The target was small ribosomal subunit protein uS8 from Burkholderia cenocepacia.

Target sequence: MSMSDPIADMLTRIRNAQMVEKVSVAMPSSKVKVAIAQVLKDEGYIDDFAVKAEGAKSELNIALKYYAGRPVIERLERVSKPGLRVYRGRNDIPQVMNGLGVAIVSTPKGVMTDRKARATGVGGEVICYVA

Starting antibody Fv, numbered sequentially along each chain: VH: EVQLVQSGAEVKKPGSSVKVSCKASGGTFSGYGLSWVRQAPGQGLEWMGGILTIFGITNYAQKFQGRVTITADESTSTAYMELSSLRSEDTAVYYCARENIDGPRYFESWGQGTLVTVSS VL: NFMLTQPHSVSESPGKTVTISCTRSSGDIGRYYVYWYQQRPGSAPTTVIYVNSNRPSGVPDRFSGSIDSSSNSASLTISGLKTEDEADYYCQSYDSSHSRVVFGGGTKLTVL

Computed backbone of the complex, before any changes:
Amino acid sequence: MSMSDPIADMLTRIRNAQMVEKVSVAMPSSKVKVAIAQVLKDEGYIDDFAVKAEGAKSELNIALKYYAGRPVIERLERVSKPGLRVYRGRNDIPQVMNGLGVAIVSTPKGVMTDRKARATGVGGEVICYVA
Amino acid sequence: EVQLVQSGAEVKKPGSSVKVSCKASGGTFSGYGLSWVRQAPGQGLEWMGGILTIFGITNYAQKFQGRVTITADESTSTAYMELSSLRSEDTAVYYCARENIDGPRYFESWGQGTLVTVSS
Amino acid sequence: NFMLTQPHSVSESPGKTVTISCTRSSGDIGRYYVYWYQQRPGSAPTTVIYVNSNRPSGVPDRFSGSIDSSSNSASLTISGLKTEDEADYYCQSYDSSHSRVVFGGGTKLTVL
Repeated sequence: MSMSDPIADMLTRIRNAQMVEKVSVAMPSSKVKVAIAQVLKDEGYIDDFAVKAEGAKSELNIALKYYAGRPVIERLERVSKPGLRVYRGRNDIPQVMNGLGVAIVSTPKGVMTDRKARATGVGGEVICYVA
Repeated sequence: EVQLVQSGAEVKKPGSSVKVSCKASGGTFSGYGLSWVRQAPGQGLEWMGGILTIFGITNYAQKFQGRVTITADESTSTAYMELSSLRSEDTAVYYCARENIDGPRYFESWGQGTLVTVSS
Repeated sequence: NFMLTQPHSVSESPGKTVTISCTRSSGDIGRYYVYWYQQRPGSAPTTVIYVNSNRPSGVPDRFSGSIDSSSNSASLTISGLKTEDEADYYCQSYDSSHSRVVFGGGTKLTVL
């Protein structure tokens, strides 16, 4: 009855919003979701994000990005799941679309791209692929 | 249902500025995009610009870039459009319109309009 | 940059059907949703069609919207015309970045 994969919910909300060309999408905030949104912004996949307090809870809003009539995010794929976690060492993190996309990795040094994780010399849990 | 109430009609001299307000009630202000659309007498609708209030992101039509400033005050649920260097061609009814950014994107609510007359 | 082109005026008798076209000059109209607004004299616009073909609550089902990707156009169709349908009608869409709004030039519908 509780949400079993809040990150999968985040990714699904983004995909659904893009399918109908929404300007933004809202969801319950969490530290991990904010960290993922920061990577998406830094890599140019979204325009911006904001966290707003709604009483005792926080809401994450993401400004979606489009180019030439299409969402900039073409693929958004959950990798590690509560029932089947995926961890990779620094040398085993896969490239996405031969380096044209990114993997978002949760590491001991924070949530980052596959390129940054390799450059930092860390591995971690592969959260999602983005292209 | 969100209601948009605009400030009253104004008569201005050429070269001056006008600032029109648009107050939202009956809903949260920060979850919506808000646009300003004008209509000169006998003419069609002309989009001037908009703001995504929660992000502070503004976009202006090229025609108005440099003359229009759109702002929002979340504490009062009020948006503003300021148009500078007024000319007689700026005589129009100015509408604010609210987009739903959480659902299908369209101008779901419109203000009543504010007539701005620019005359010598 | 693109334009939405509408006929300047259309007229038709009560009880008949009228179609108002809206042609997009560039970019595939099927990738951008089209919206239709009605504006009666002296009033603010109101939405009659959103997301190509959907009606807001309170809009009669005699208003319908459609897309023709081959002609890169949208259409507003009003059947069973009533005298209260006499108004200006505007189509609207978004640019490639979805940050800017474009209106069609508007169509004056006369019901006579």

All structures and outcomes here were computed rather than measured, so real binding may differ.

Round 1 made the heavy-chain edit G103E, and the antibody was predicted to bind worse. In the parent, this CDR-H3 glycine only grazed target K22. A glutamate beside a lysine might have formed a salt bridge, but the variant could not be placed reliably on the target. The loop may have needed glycine's small size or backbone freedom. The starting design stayed as the parent.

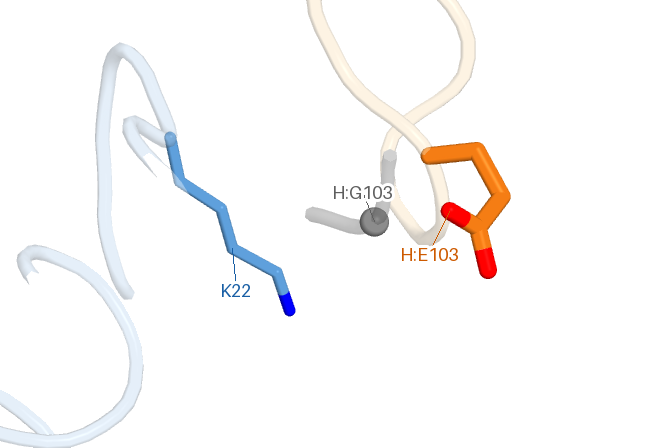
Heavy-chain G103E near target K22, with the old side chain in gray, the new one in orange and target residues in blue. Dashes in these pictures mark polar contacts in a single prediction; a bond that most other predictions lack is treated as absent in the text.

Round 2 combined heavy-chain I101F with light-chain R31G, and predicted binding was impaired. Heavy-chain I101 had lightly touched target K22, while light-chain R31 had rested against target R70 despite their shared positive charge. Glycine would remove that repulsion, but also the packing. With no dependable model of the new complex, neither edit could be singled out, and both were dropped.

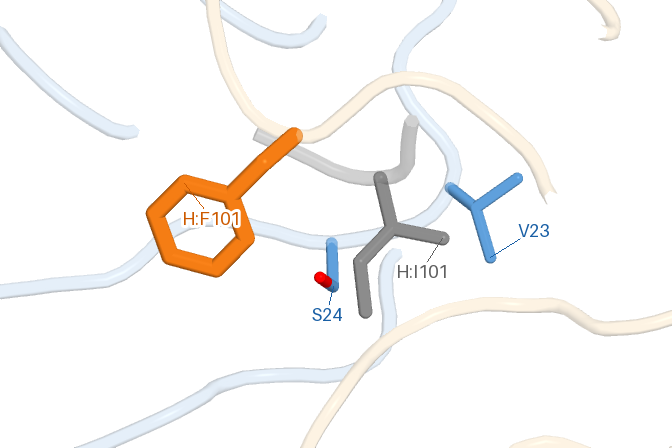
Heavy-chain I101F laid onto the parent's pose, with target V23 and S24.

In round 3, once heavy-chain I54G was in place, the antibody was expected to bind more tightly. The CDR-H2 isoleucine had lain against target K52 and N61, whereas glycine made no lasting contact, and neighboring heavy-chain F55 lost its contact with target S24. In exchange, heavy-chain G31 gained a backbone hydrogen bond to that serine, and light-chain Y32 reached target A68. Removing bulk probably let the loops settle differently. This variant became the parent.

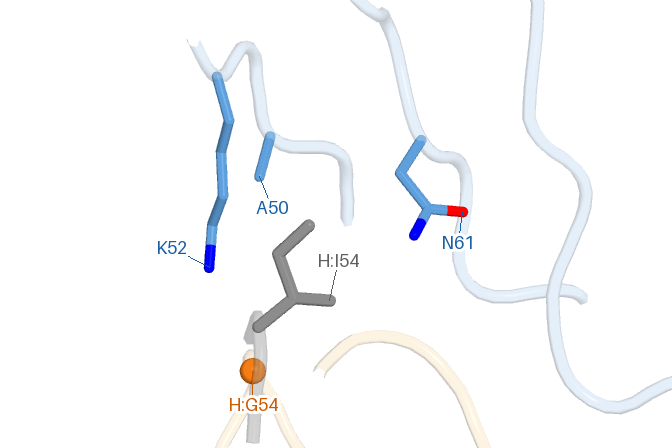
Heavy-chain I54G beside target A50, K52 and N61.

Round 4 joined heavy-chain G54I to light-chain Y33Q/H98L, which on this prediction made binding stronger. The restored isoleucine met target N61, and target S24 regained heavy-chain F55 while losing its bond to heavy-chain G31. Light-chain Y33, in CDR-L1, had touched target V20 and E21 and hydrogen-bonded to the M19 backbone; glutamine bonded to E21 instead. In CDR-L3, leucine gave up histidine's hydrogen bond to target E21, kept the packing against E21 and Y66, and added G69. Heavy-chain I101 also reached target V23, and light-chain S96 bonded to the target A68 backbone.

Because G54I simply undid the previous edit, the light-chain pair together accounted for the gain over the start, perhaps by splitting the polar and nonpolar work around target E21. All three edits were carried forward.

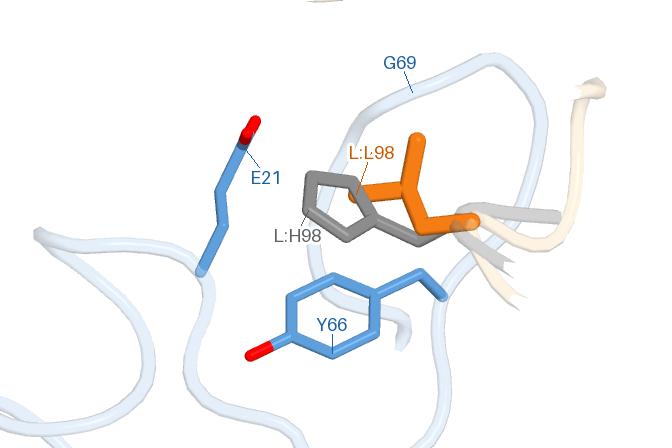
Light-chain H98L with target E21, Y66 and G69.

Round 5 placed light-chain L98I in the parent and shifted modelled binding sharply for the worse. Leucine had fitted against target E21, Y66 and G69, and the isoleucine variant gave no trustworthy pose. The two residues are isomers, but isoleucine branches closer to the backbone, which suggested that shape mattered here beyond hydrophobicity. Leucine stayed.

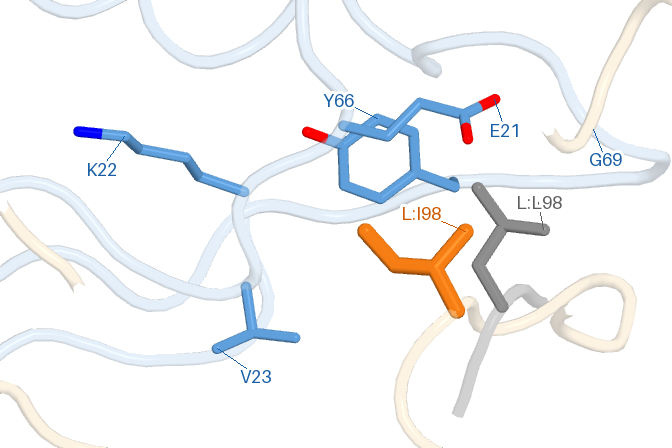
Light-chain L98I among target E21, K22, V23, Y66 and G69.

Round 6 introduced heavy-chain L34V/T53P, and the antibody was predicted to bind far better. Neither position, in CDR-H1 and CDR-H2 respectively, held a steady target contact before or after. The gains appeared in CDR-H3: heavy-chain I101 paired backbone to backbone with target S24, heavy-chain D102 formed a salt bridge with target K22, and heavy-chain R105 bonded to the target E21 backbone.

The effect therefore looked indirect. Proline restricts the backbone and valine takes less room than leucine, so either could have helped position the loops. The pair entered the parent together.

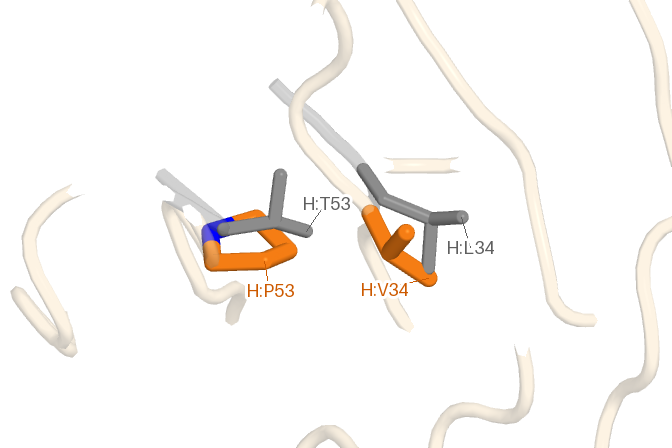
Heavy-chain L34V/T53P, with no target residue near enough to be drawn.

Round 7 changed the heavy chain by I54F/I57R/I101F, and a large predicted loss followed. In the parent, heavy-chain I54 lay against target K52 and N61, I57 skimmed target D47, D48 and A63, and I101 sat on target V23 and S24, backbone-bonded to the latter. Every replacement was bulkier, so crowding was plausible, but no reliable complex emerged to show it. The edits were discarded.

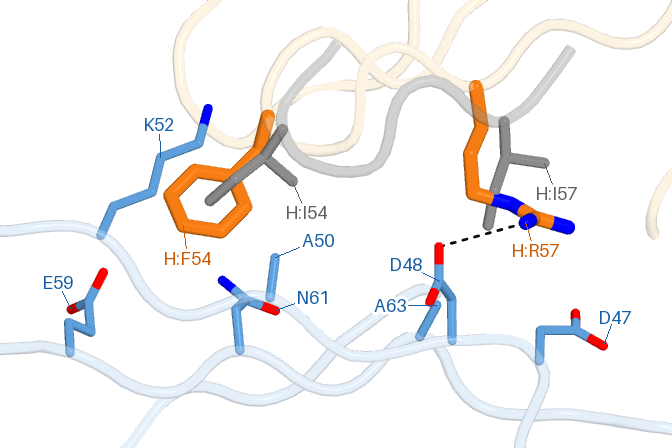
Heavy-chain I54F/I57R with target D47, D48, A50, K52, E59, N61 and A63.

In round 8, with light-chain Q33F in place, the antibody was expected to bind more loosely. Glutamine had hydrogen-bonded to target E21, and phenylalanine could only lean against it. A carboxylate is generally better served by a hydrogen-bond donor than by a nonpolar ring, which likely explained the loss. The parent kept Q33.

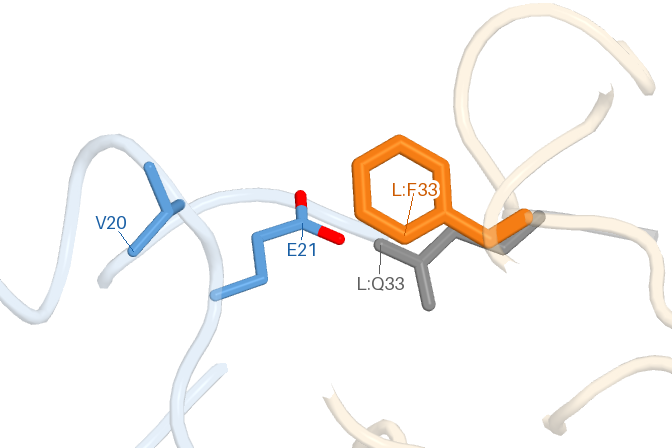
Light-chain Q33F next to target V20 and E21.

Round 9 tried heavy-chain I101Y/F107G with light-chain S96L, which by the computation made binding much weaker. Heavy-chain I101 had been backbone-bonded to target S24, and light-chain S96 to target A68 and G69, so both closely held positions received larger side chains. Heavy-chain F107 had no steady target contact, though its ring may have supported CDR-H3. The variant's placement was too uncertain to separate these possibilities, and nothing was kept.

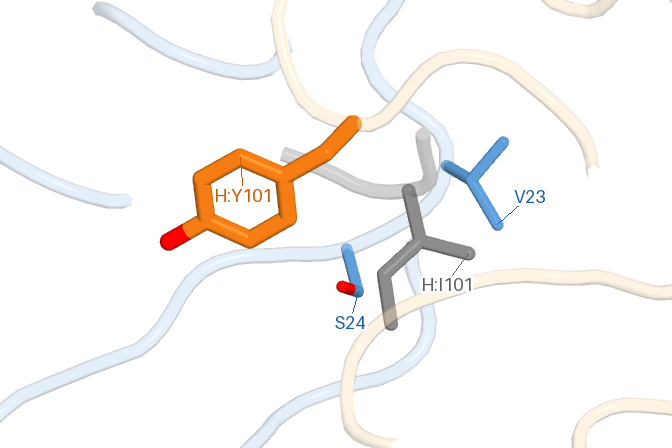
Heavy-chain I101Y superimposed on the parent's pose, beside target V23 and S24.

Round 10 put heavy-chain I101T and light-chain S96Y into the parent and moved predicted binding steeply downward. Threonine retained the target V23 contact and the backbone bond to S24, and added another hydrogen bond to that serine. Tyrosine lay against target Y66 but lost the bonds to the A68 and G69 backbone. Light-chain L98 also came away from target E21 and Y66, and heavy-chain R105 lost its bond to E21. These changes pointed toward a disrupted CDR-L3, although the edits were not tested separately. Both were rejected.

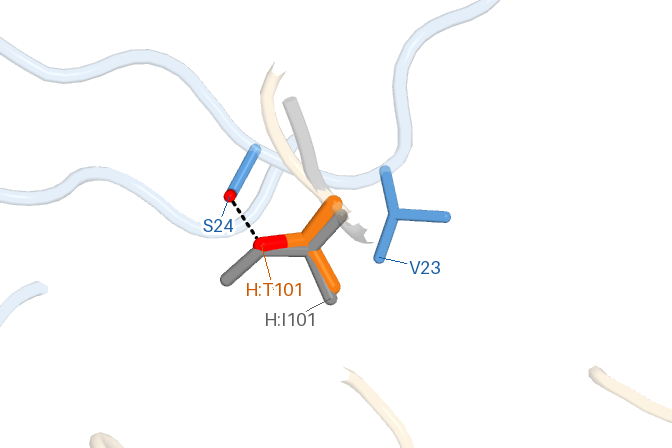
Heavy-chain I101T with target V23 and S24.

Round 11 made the light-chain edit Y32N, and the antibody was predicted to bind far worse. The CDR-L1 tyrosine had covered target A68 and G69, small residues that leave the backbone accessible to a flat ring. Asparagine probably offered too little surface, though there was no convincing pose to confirm this. Tyrosine was retained.

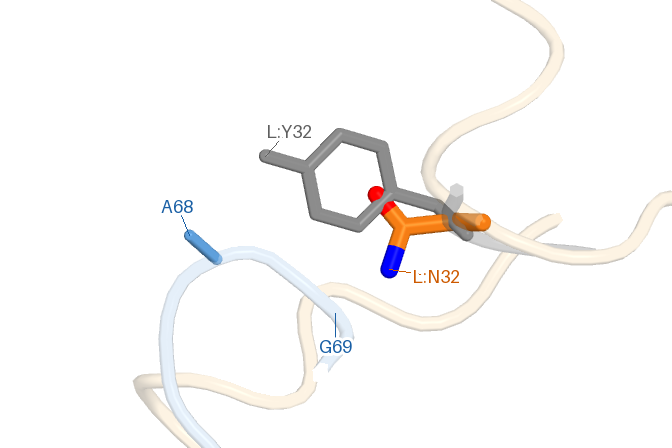
Light-chain Y32N overlaid on the parent's pose, with target A68 and G69.

Round 12 paired heavy-chain F55W with light-chain L98I, and modelled binding was severely impaired. The antibody shifted on the target. Tryptophan still met target D48, F49, A50, N61 and A63 but lost S24 and I62, while light-chain I98 left leucine's site and merely brushed target V23. Heavy-chain I54 lost target K52, and heavy-chain I101 and R105 lost their bonds to the target backbone. Since L98I had already done badly alone, this said little about tryptophan itself. The parent was unchanged.

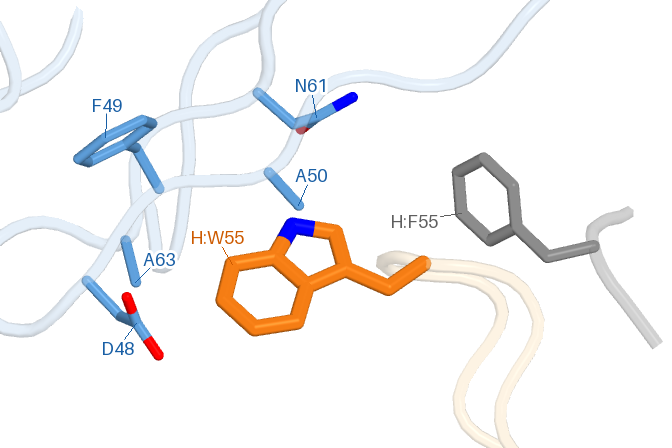
Heavy-chain F55W, with the parent laid onto the new pose, near target D48, F49, A50, N61 and A63.

In round 13, once light-chain Y32W/S96A was introduced, the antibody was expected to bind much more loosely. Tryptophan still covered target A68 and G69. Alanine touched target Y67 and kept the backbone pairing with A68, but lost both the pairing with G69 and serine's side-chain bond to A68. The missing hydroxyl was a reasonable suspect, though the larger ring could also have contributed. Neither edit was kept.

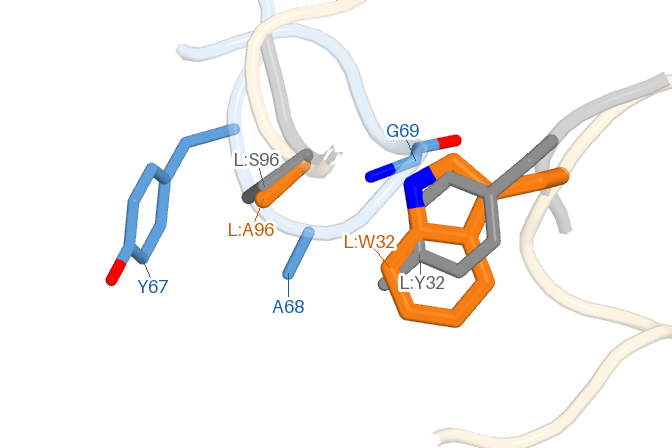
Light-chain Y32W/S96A beside target Y67, A68 and G69.

Round 14 tested heavy-chain D102Y, which on this prediction made binding stronger. Aspartate had formed a salt bridge with target K22. Tyrosine held that lysine through a backbone hydrogen bond instead, spread along target strand residues S24, V25 and A26, and hydrogen-bonded to target N61. A broad ring with a polar tip apparently outweighed the charge pair, which often contributes little when exposed to water. The edit joined the parent.

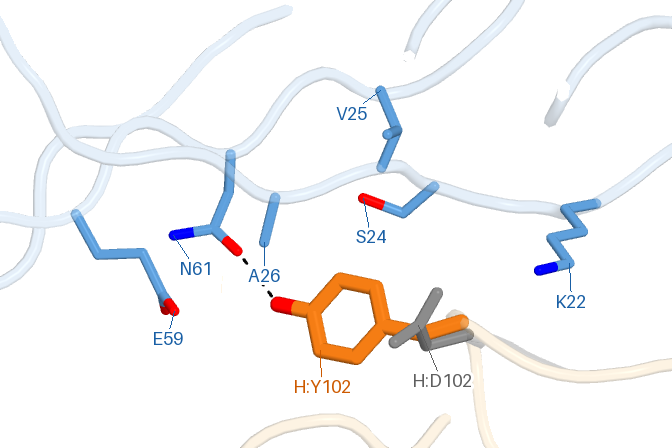
Heavy-chain D102Y with target K22, S24, V25, A26, E59 and N61.

Round 15 placed heavy-chain S30G/L52F and light-chain Y32F in the parent, and computed binding took a strongly unfavorable turn. Glycine lost serine's hydrogen bond to target K52. Heavy-chain F52 still met target V23, and light-chain F32 still covered target A68 and G69. Elsewhere, heavy-chain Y102 gained packing against target N61, but heavy-chain R105 lost its bond to target E21, light-chain R31 left target R70, and light-chain S96 lost its backbone pairing with target A68. The damage could not be assigned to one edit, and all were dropped.

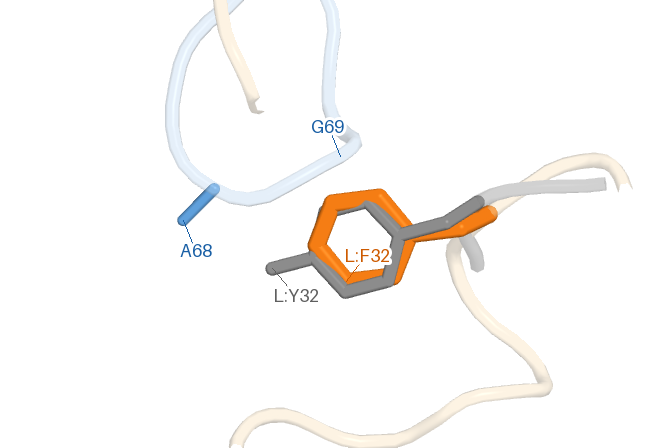
Light-chain Y32F against target A68 and G69.

The best design overall came from round 14 and carried heavy-chain L34V/T53P/D102Y with light-chain Y33Q/H98L. It was predicted to bind far better than the start, with a confidently modelled interface.

Final sequence: VH: EVQLVQSGAEVKKPGSSVKVSCKASGGTFSGYGVSWVRQAPGQGLEWMGGILPIFGITNYAQKFQGRVTITADESTSTAYMELSSLRSEDTAVYYCARENIYGPRYFESWGQGTLVTVSS VL: NFMLTQPHSVSESPGKTVTISCTRSSGDIGRYQVYWYQQRPGSAPTTVIYVNSNRPSGVPDRFSGSIDSSSNSASLTISGLKTEDEADYYCQSYDSSLSRVVFGGGTKLTVL

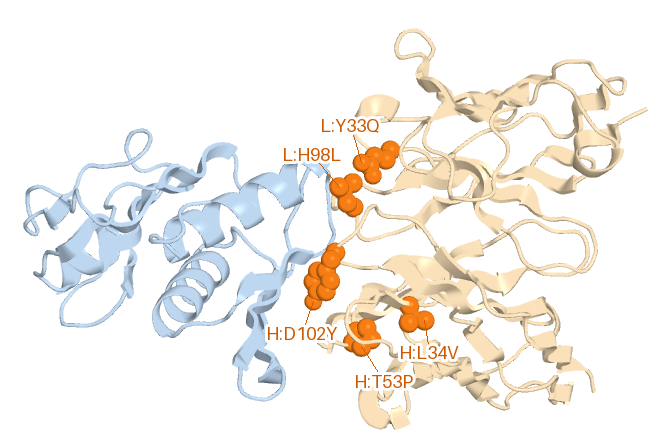
The whole final complex, with the target in pale blue, the antibody in pale orange and side chains that differ from the start as orange spheres.

For this target, the predictions favored close packing combined with hydrogen bonds to its backbone. Along target E21 to A26, that meant heavy-chain I101 pairing with the backbone, R105 donating a hydrogen bond, and a tyrosine at 102 covering the strand while reaching target N61. Hydrophobic heavy-chain L52, I54 and F55 covered target V23 and the nearby strands, although glycine at 54 had done better in the starting background. Heavy-chain S30 and E74 supplied polar and acidic partners for target K52, and the V34/P53 pair seemed to help without touching the target.

On the light chain, the predictions favored a tyrosine ring at 32 over target A68 and G69, a donor such as glutamine at 33 for target E21, a small serine at 96 bonding to the target's loop backbone, and leucine at 98. The clearest things to avoid, each tested alone, were heavy-chain G103E and light-chain Y32N, Q33F and L98I. Every variant that replaced heavy-chain I101 or light-chain S96 was also predicted to bind worse, though always alongside other edits.